# Binding the mixed polar and hydrophobic face of NADH-quinone oxidoreductase subunit C

This site on NADH-quinone oxidoreductase subunit C mixes acidic, basic and hydrophobic side chains across strands, helices and loops. A binder has to cover the nonpolar patches without stripping water from charges that it cannot pair. All structures and binding effects described here are computed predictions, not measurements.

Target sequence: MNASGGAGVSDSETRTDSREEAQAESLVLQRLREQCGDALREVKVWRNETTVILSRQDLVRVCRFLRDDPDLAFDFLSDVTGVDRLKLPQASPRFEVVYNLYSLQHRRRLRLKVRVDEGEAIPTVTGVWETANWHEREVYDLFGVPFEGHPDLRRILMPDDWEGHPLRKDYPVEASPRWWEEEPA

Starting 63-residue minibinder: MDYIERIKERLRYDYDDDGRFFYQRYTFEKNDDPSSPYYGYYLLTIEEYYDGEYEKREIWVKR

Structure prediction before any mutation:
């Protein structure tokens, strides 16, 4: 809601655009653009939370940079979770894996997203953060997304012989617990 | 140590491409009530909230 001020500044179009970009830009984004700019597919900022979308091929090198850069120092992987986008308008790629990072020293959060279709693998980040081991197994178990290079990829919540991935949107679902019934042939 | 015994709840917050708030919560808890027909089962409870819509699912899991 800034119509009056913007008119005068719009004659300095570059500054107006830079001011909006600078207000959205953080140190994290500046360093990412400088060192990993070719990897940034999309950048979103909602309610002061930054999300960066990467291709799977760039994931590990970006993660290593984020961990190792002393001014960023994302030394903590808070969570790895999945999203099945089947019911969204852009249902392809179908799966999204979300990495929630935290820097204890700098008190910064960052969200990374990688999108894959069914059957496509994402490189493991267990070589970056050891805690990724069980998080990746959890995503694999519940959504069916494989992690290439994971040292022991297998179910962790569901039993080994469980059929299907319960957090998929097309998993046979009733609002009440009728999952105990076998599906008709 | 068994991962399941360390984790009683997962709660995740996020935003979609249009900035709509999303969360997903699930719990995975053992039923220790010997009088229950589900004694020894685990209950997977899944709650999802997206764009004003709420959904809850429950799945009994025999491990």

Each design is made from, and compared with, the best one so far, called the parent. Residues numbered above 63 belong to the target, and lower numbers belong to the binder unless marked otherwise.

## Strand 1 and the target's charged residues

The first design combines I4E with R10Q. In the parent, loop residue I4 rests on target L157, and R10 on strand 1 forms a salt bridge with E138. Predicted binding is essentially unchanged, so the parent stays. E4 has no lasting partner and Q10 only grazes D79 and E138, which suggests that neither original contact is essential here.

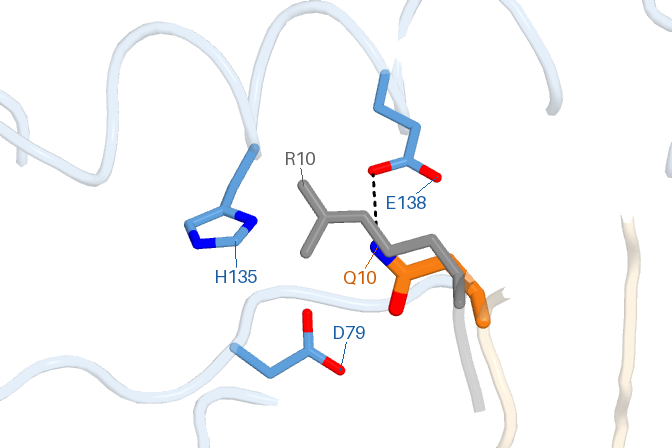
R10Q near target D79, H135 and E138, with the old side chain gray, the new one orange and target residues blue. These views use one predicted model apiece and draw its polar contacts as dashes; only those that persist from model to model count as bonds in the text.

R10E and D14H both alter strand 1, where R10 pairs with E138 and D14 pairs with R111 and K113, close to the like-charged E96. Predicted affinity falls. E10 makes no stable contact, H14 lies against V83 without salt bridges, and R12 loses its hydrogen bond to T81. Since glutamine is tolerated at position 10, likely causes are an acid facing E138, the loss of D14's charge pairing, or both.

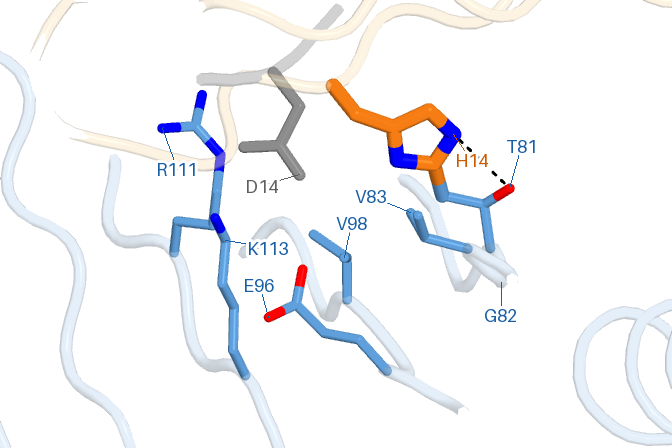
D14H among target V83, E96, R111 and K113.

## The loops and hydrophobic margins

Y3I, I46V and I59V each shrink a side chain. Loop residue Y3 covers W134, I156 and L157 and hydrogen-bonds to E138, I46 on strand 3 meets L167, and I59 on strand 4 meets W162 and Y171. The set is predicted to be neutral and is not kept. I3 still reaches W134 and I156, V46 reaches L167, and V59 reaches W162, so enough nonpolar contact apparently survives.

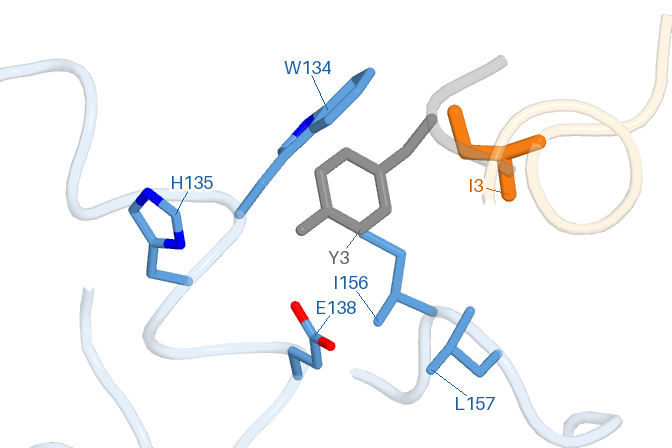
Y3I beside target W134, E138, I156 and L157.

Y3N changes the same tyrosine, together with D17K, at a loop aspartate that pairs with R115 and sits near target E42. This design underperforms in silico. Neither new residue holds on to the target, and the binder shifts, bringing R12 against V83. Losing the hydrophobic contact that isoleucine preserves may matter, as may placing a positive charge near R115.

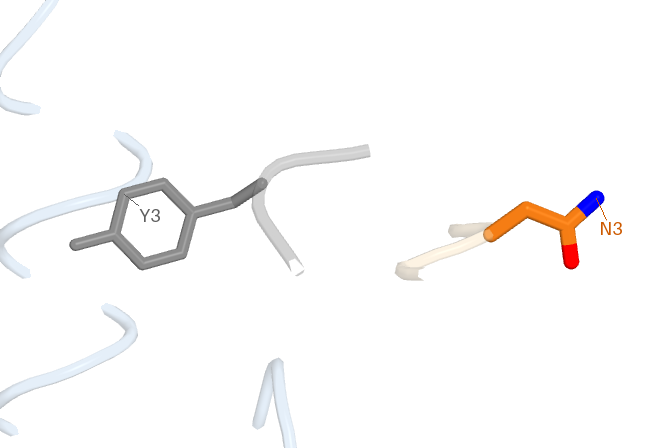
Y3N with the old binder laid onto the new pose, and no target residue close enough to draw.

D16A and G19V flank the turn between strands 1 and 2. D16 has no regular partner, and G19 just brushes target W46. Predicted binding is reduced. The pose moves, A16 now grazes target W46, V19 makes no lasting contact, and R57 leaves V173. These contacts explain little, though the turn may need backbone angles that glycine adopts more readily than valine.

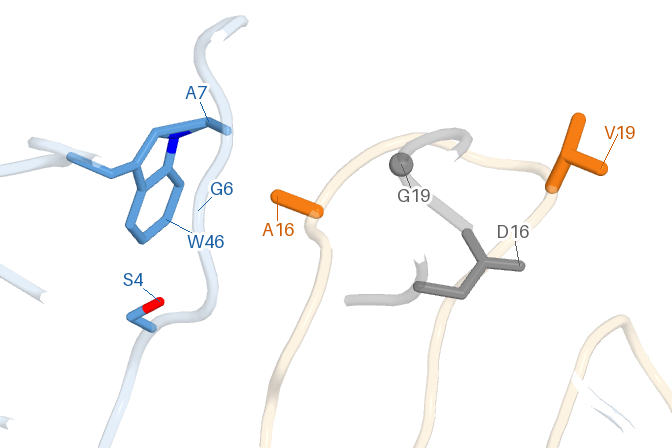
D16A and G19V near target S4, G6, A7 and W46, with the old binder laid onto the new pose.

D17L and Y50L put leucine in place of the aspartate paired with R115 and the strand 3 tyrosine lying on L88. Predicted affinity holds about level, and the parent is retained. L17 disengages while L50 keeps L88. Elsewhere, Q24 gains a hydrogen bond to the G82 backbone and E55 a salt bridge with K169, which may offset the lost pairing.

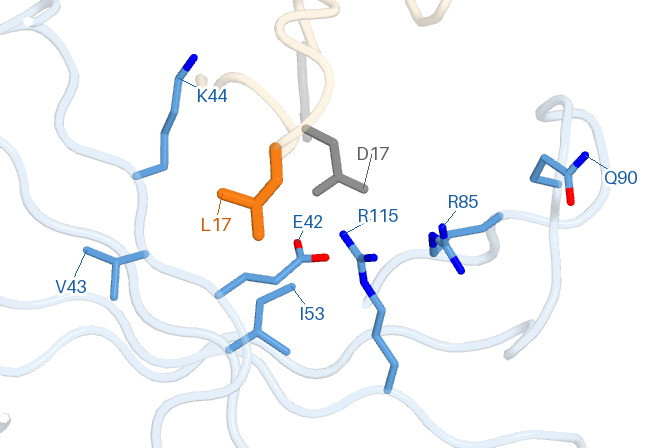
D17L near target E42, K44, R85 and R115.

## Around target E138 and L167

K8H on strand 1 and F21Y on strand 2 change residues that have no persistent contact with the target. Predicted binding is improved, and this design becomes the parent. H8 hydrogen-bonds to E138 and lies against both it and L157, while Y3 gives up its own bond to E138 and its contact with I156. Y21 stays unengaged. A ring with a polar group plausibly suits this junction of acid and leucine, although K8H is not tested alone.

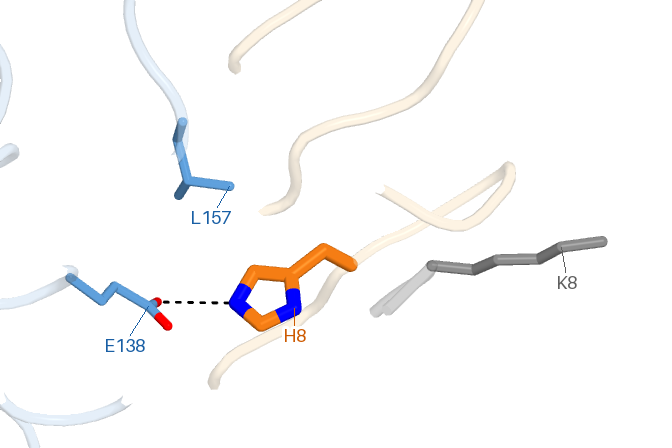
K8H beside target E138 and L157.

The next design carries D14E, Y26V and R57Y. D14 pairs with R111 and K113, Y26 on strand 2 hydrogen-bonds to E138 and covers L142 and L167, and R57 on strand 4 bonds to the P166 backbone. The combination is predicted to be deleterious. E14 keeps the salt bridges, and Y57 keeps the backbone bond and adds V173, but V26 reaches only L167. D17 also loses its pairing with R85 and R115. Valine's lack of reach and of a hydroxyl is a plausible cause, though the other mutations may contribute.

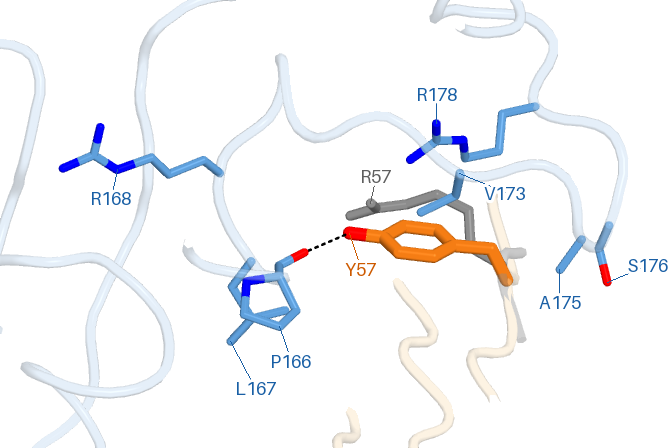
R57Y near target P166, L167, R168 and V173.

## The tryptophan patches and the target's sheet

D2M, Y41W and E48D come together. In the parent, D2 in the N-terminal loop forms salt bridges with R137 and R154. On strand 3, Y41 has no settled contact and E48 pairs with K169. Predicted affinity rises, and all three mutations are carried forward. M2 nestles against W134, I156 and L157, with a backbone-to-backbone hydrogen bond to I156, and W41 meets W179 and W180. D48 scarcely reaches K169, and D14 loses its bridge to R111. The newly buried nonpolar surface seems to outweigh the lost charge pairs.

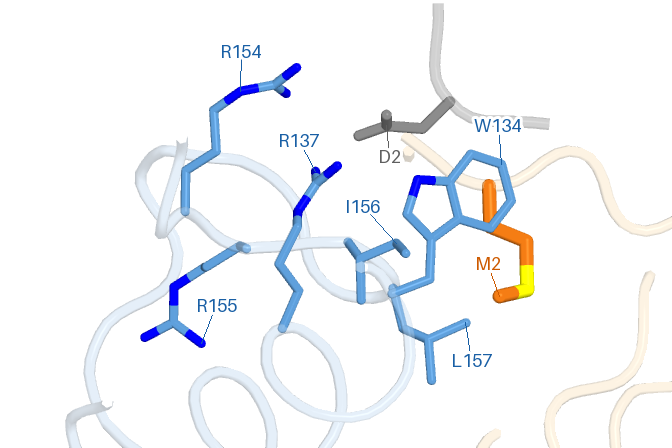
D2M among target W134, R137, R154, I156 and L157.

H8Y and R12L return to strand 1. H8 contacts E138 and L157, while R12 lies across T81, V83 and V98, paired with E96 but close to the positive K113. The design outperforms its parent in silico and replaces it. Y8 keeps the histidine's contacts, and L12 sits on T81 and V98. The Y13 backbone now bonds to R111, D14 regains R111, and Q24 bonds to the G82 backbone. Leucine may fit this nonpolar spot while relieving repulsion from K113, but its share cannot be separated from the tyrosine's.

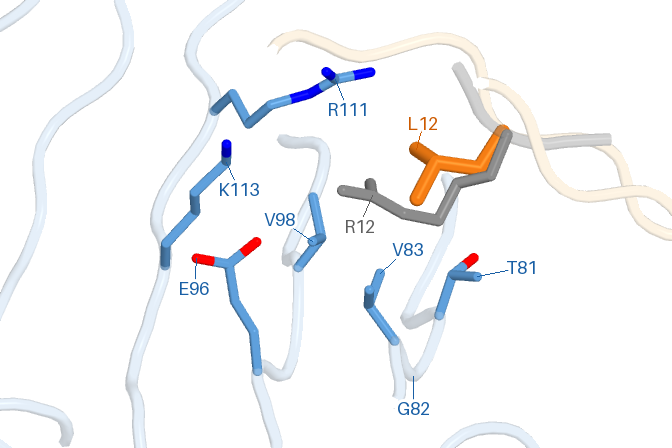
R12L among target T81, V83, E96, V98 and K113.

M2D and W41Y restore two starting residues. In the parent, M2 occupies the W134, I156 and L157 patch, and W41 lies along W179 through E183. Predicted binding is reduced. D2 only skims I156, and Y41 has no consistent partner. Because D48 is left in place, this reversal supports a contribution from M2 and W41 as a pair, without showing which matters more.

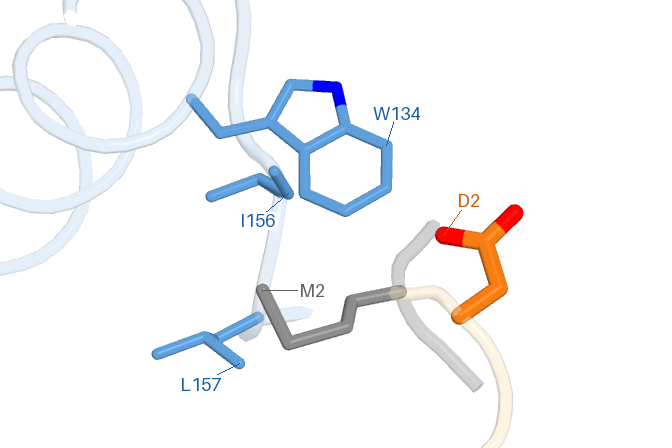
M2D beside target W134, I156 and L157.

## The W162 patch and the basic cluster

W41R, I59F and W60V alter strands 3 and 4. W41 lies along W179 through E183, I59 rests on W162 and Y171, and W60 brushes W162. Predicted affinity falls sharply. R41 makes only glancing contact with E183, whereas F59 keeps the isoleucine's partners and adds V173, and V60 still brushes W162. Farther away, M2 loses L157 and its backbone bond to I156, and Y13 loses its bond to R111. Removing W41 is a likely cause, though the strand 4 mutations could also disturb the fit.

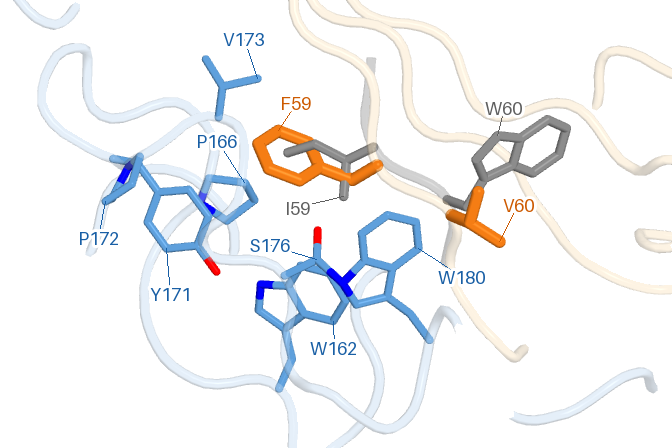
I59F and W60V near target W162, Y171, V173 and W180.

M1S, D14E and Y21E replace a methionine loosely associated with R154 and I156 through P159, the aspartate paired with R111 and K113, and a tyrosine with no regular partner. Together they are predicted to be deleterious. S1 and E21 are unengaged, and E14 keeps K113 but not R111. Y13 loses its backbone bond and D17 its bridges to R85 and R115, although D48 gains K169. Both designs containing D14E lose these D17 bridges, hinting that the longer acid displaces the neighboring loop.

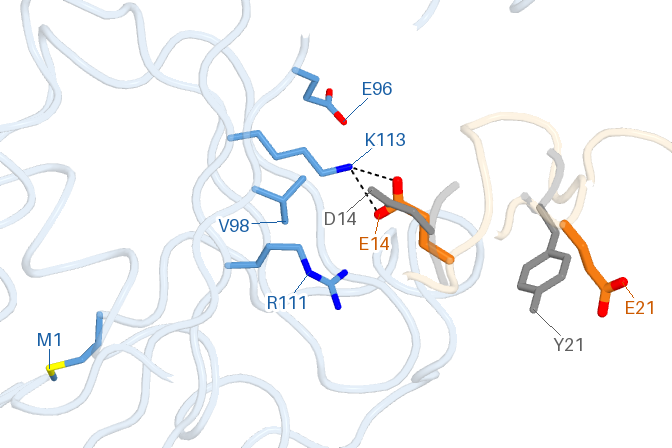
D14E and Y21E with target M1, E96, V98, R111 and K113.

D14G, F22M and I59A change that same aspartate, a strand 2 phenylalanine lying on V83, and the isoleucine on W162 and Y171. Predicted binding is greatly reduced. The binder cannot be placed reliably on the target, so there are no new contacts to interpret. Weakening charge pairing and hydrophobic contact on several strands at once may leave too little to fix its position.

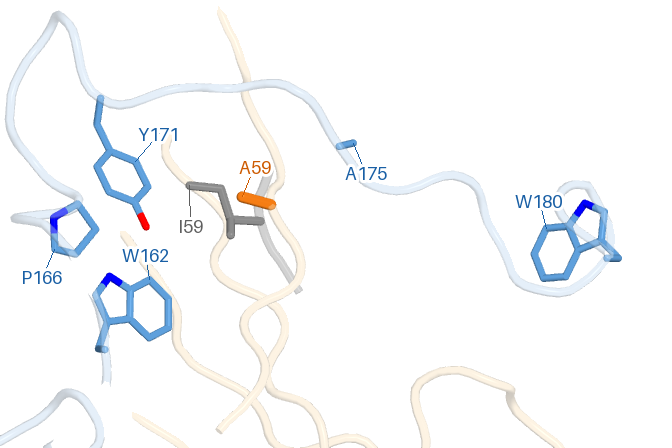
I59A with target W162, P166, Y171 and W180.

Y8R and I59R substitute arginine for the tyrosine on E138 and L157 and the isoleucine on W162 and Y171. In silico, the design underperforms the parent. Both arginines keep those neighbors. R8 forms a salt bridge with E138, and R59 adds E174 and a hydrogen bond to the P172 backbone. However, M2 loses W134 and I156, including the backbone bond. That loss, or the cost of partly burying charges, may outweigh the new polar contacts.

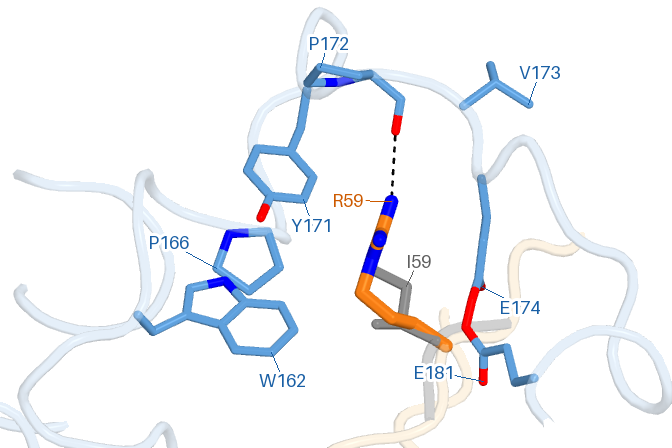
I59R near target W162, Y171, P172 and E174.

## The whole interface

The best design is the one made by H8Y and R12L. It differs from the start by D2M, K8Y, R12L, F21Y, Y41W and E48D, and its predicted binding is greatly improved, with a confidently modelled interface.

Final sequence: MMYIERIYERLLYDYDDDGRYFYQRYTFEKNDDPSSPYYGWYLLTIEDYYDGEYEKREIWVKR

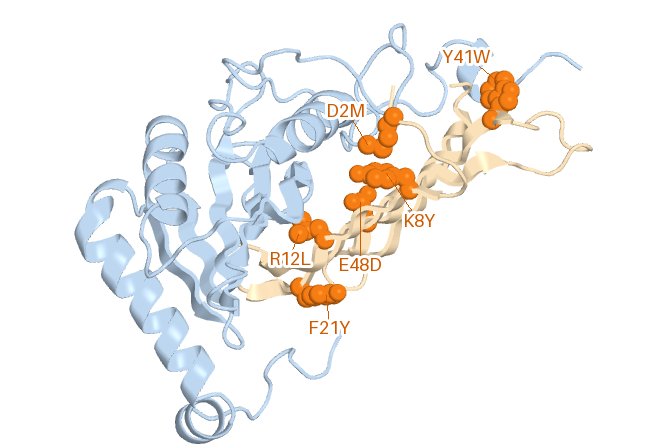
The final complex, with the target pale blue, the binder pale orange and side chains that differ from the start as orange spheres.

The predictions favor hydrophobic anchors spread across the site: methionine at binder position 2 against W134, I156 and L157, tryptophan at 41 along W179 through E183, and leucine at 12 on T81 and V98. Aliphatic residues at 44, 46, 59 and 61 cover the target loop containing W162, P166 and L167, with valine tolerated at 46 and 59. Y21 and D48 are carried along without evidence of a benefit of their own.

Around E138, the favored residues are aromatic hydrogen-bond donors, with tyrosine at 8 and 26. Aspartate at 14 suits R111 and K113, while the salt bridges of R10 and D17 appear more dispensable. The predictions argue against shrinking Y26, replacing D14 or W41, reversing the charge at 10 or 17, altering the turn at 16 and 19, and placing arginines at 8 and 59. Each of these mutations is tested alongside others, so the preferences at single positions remain inferences.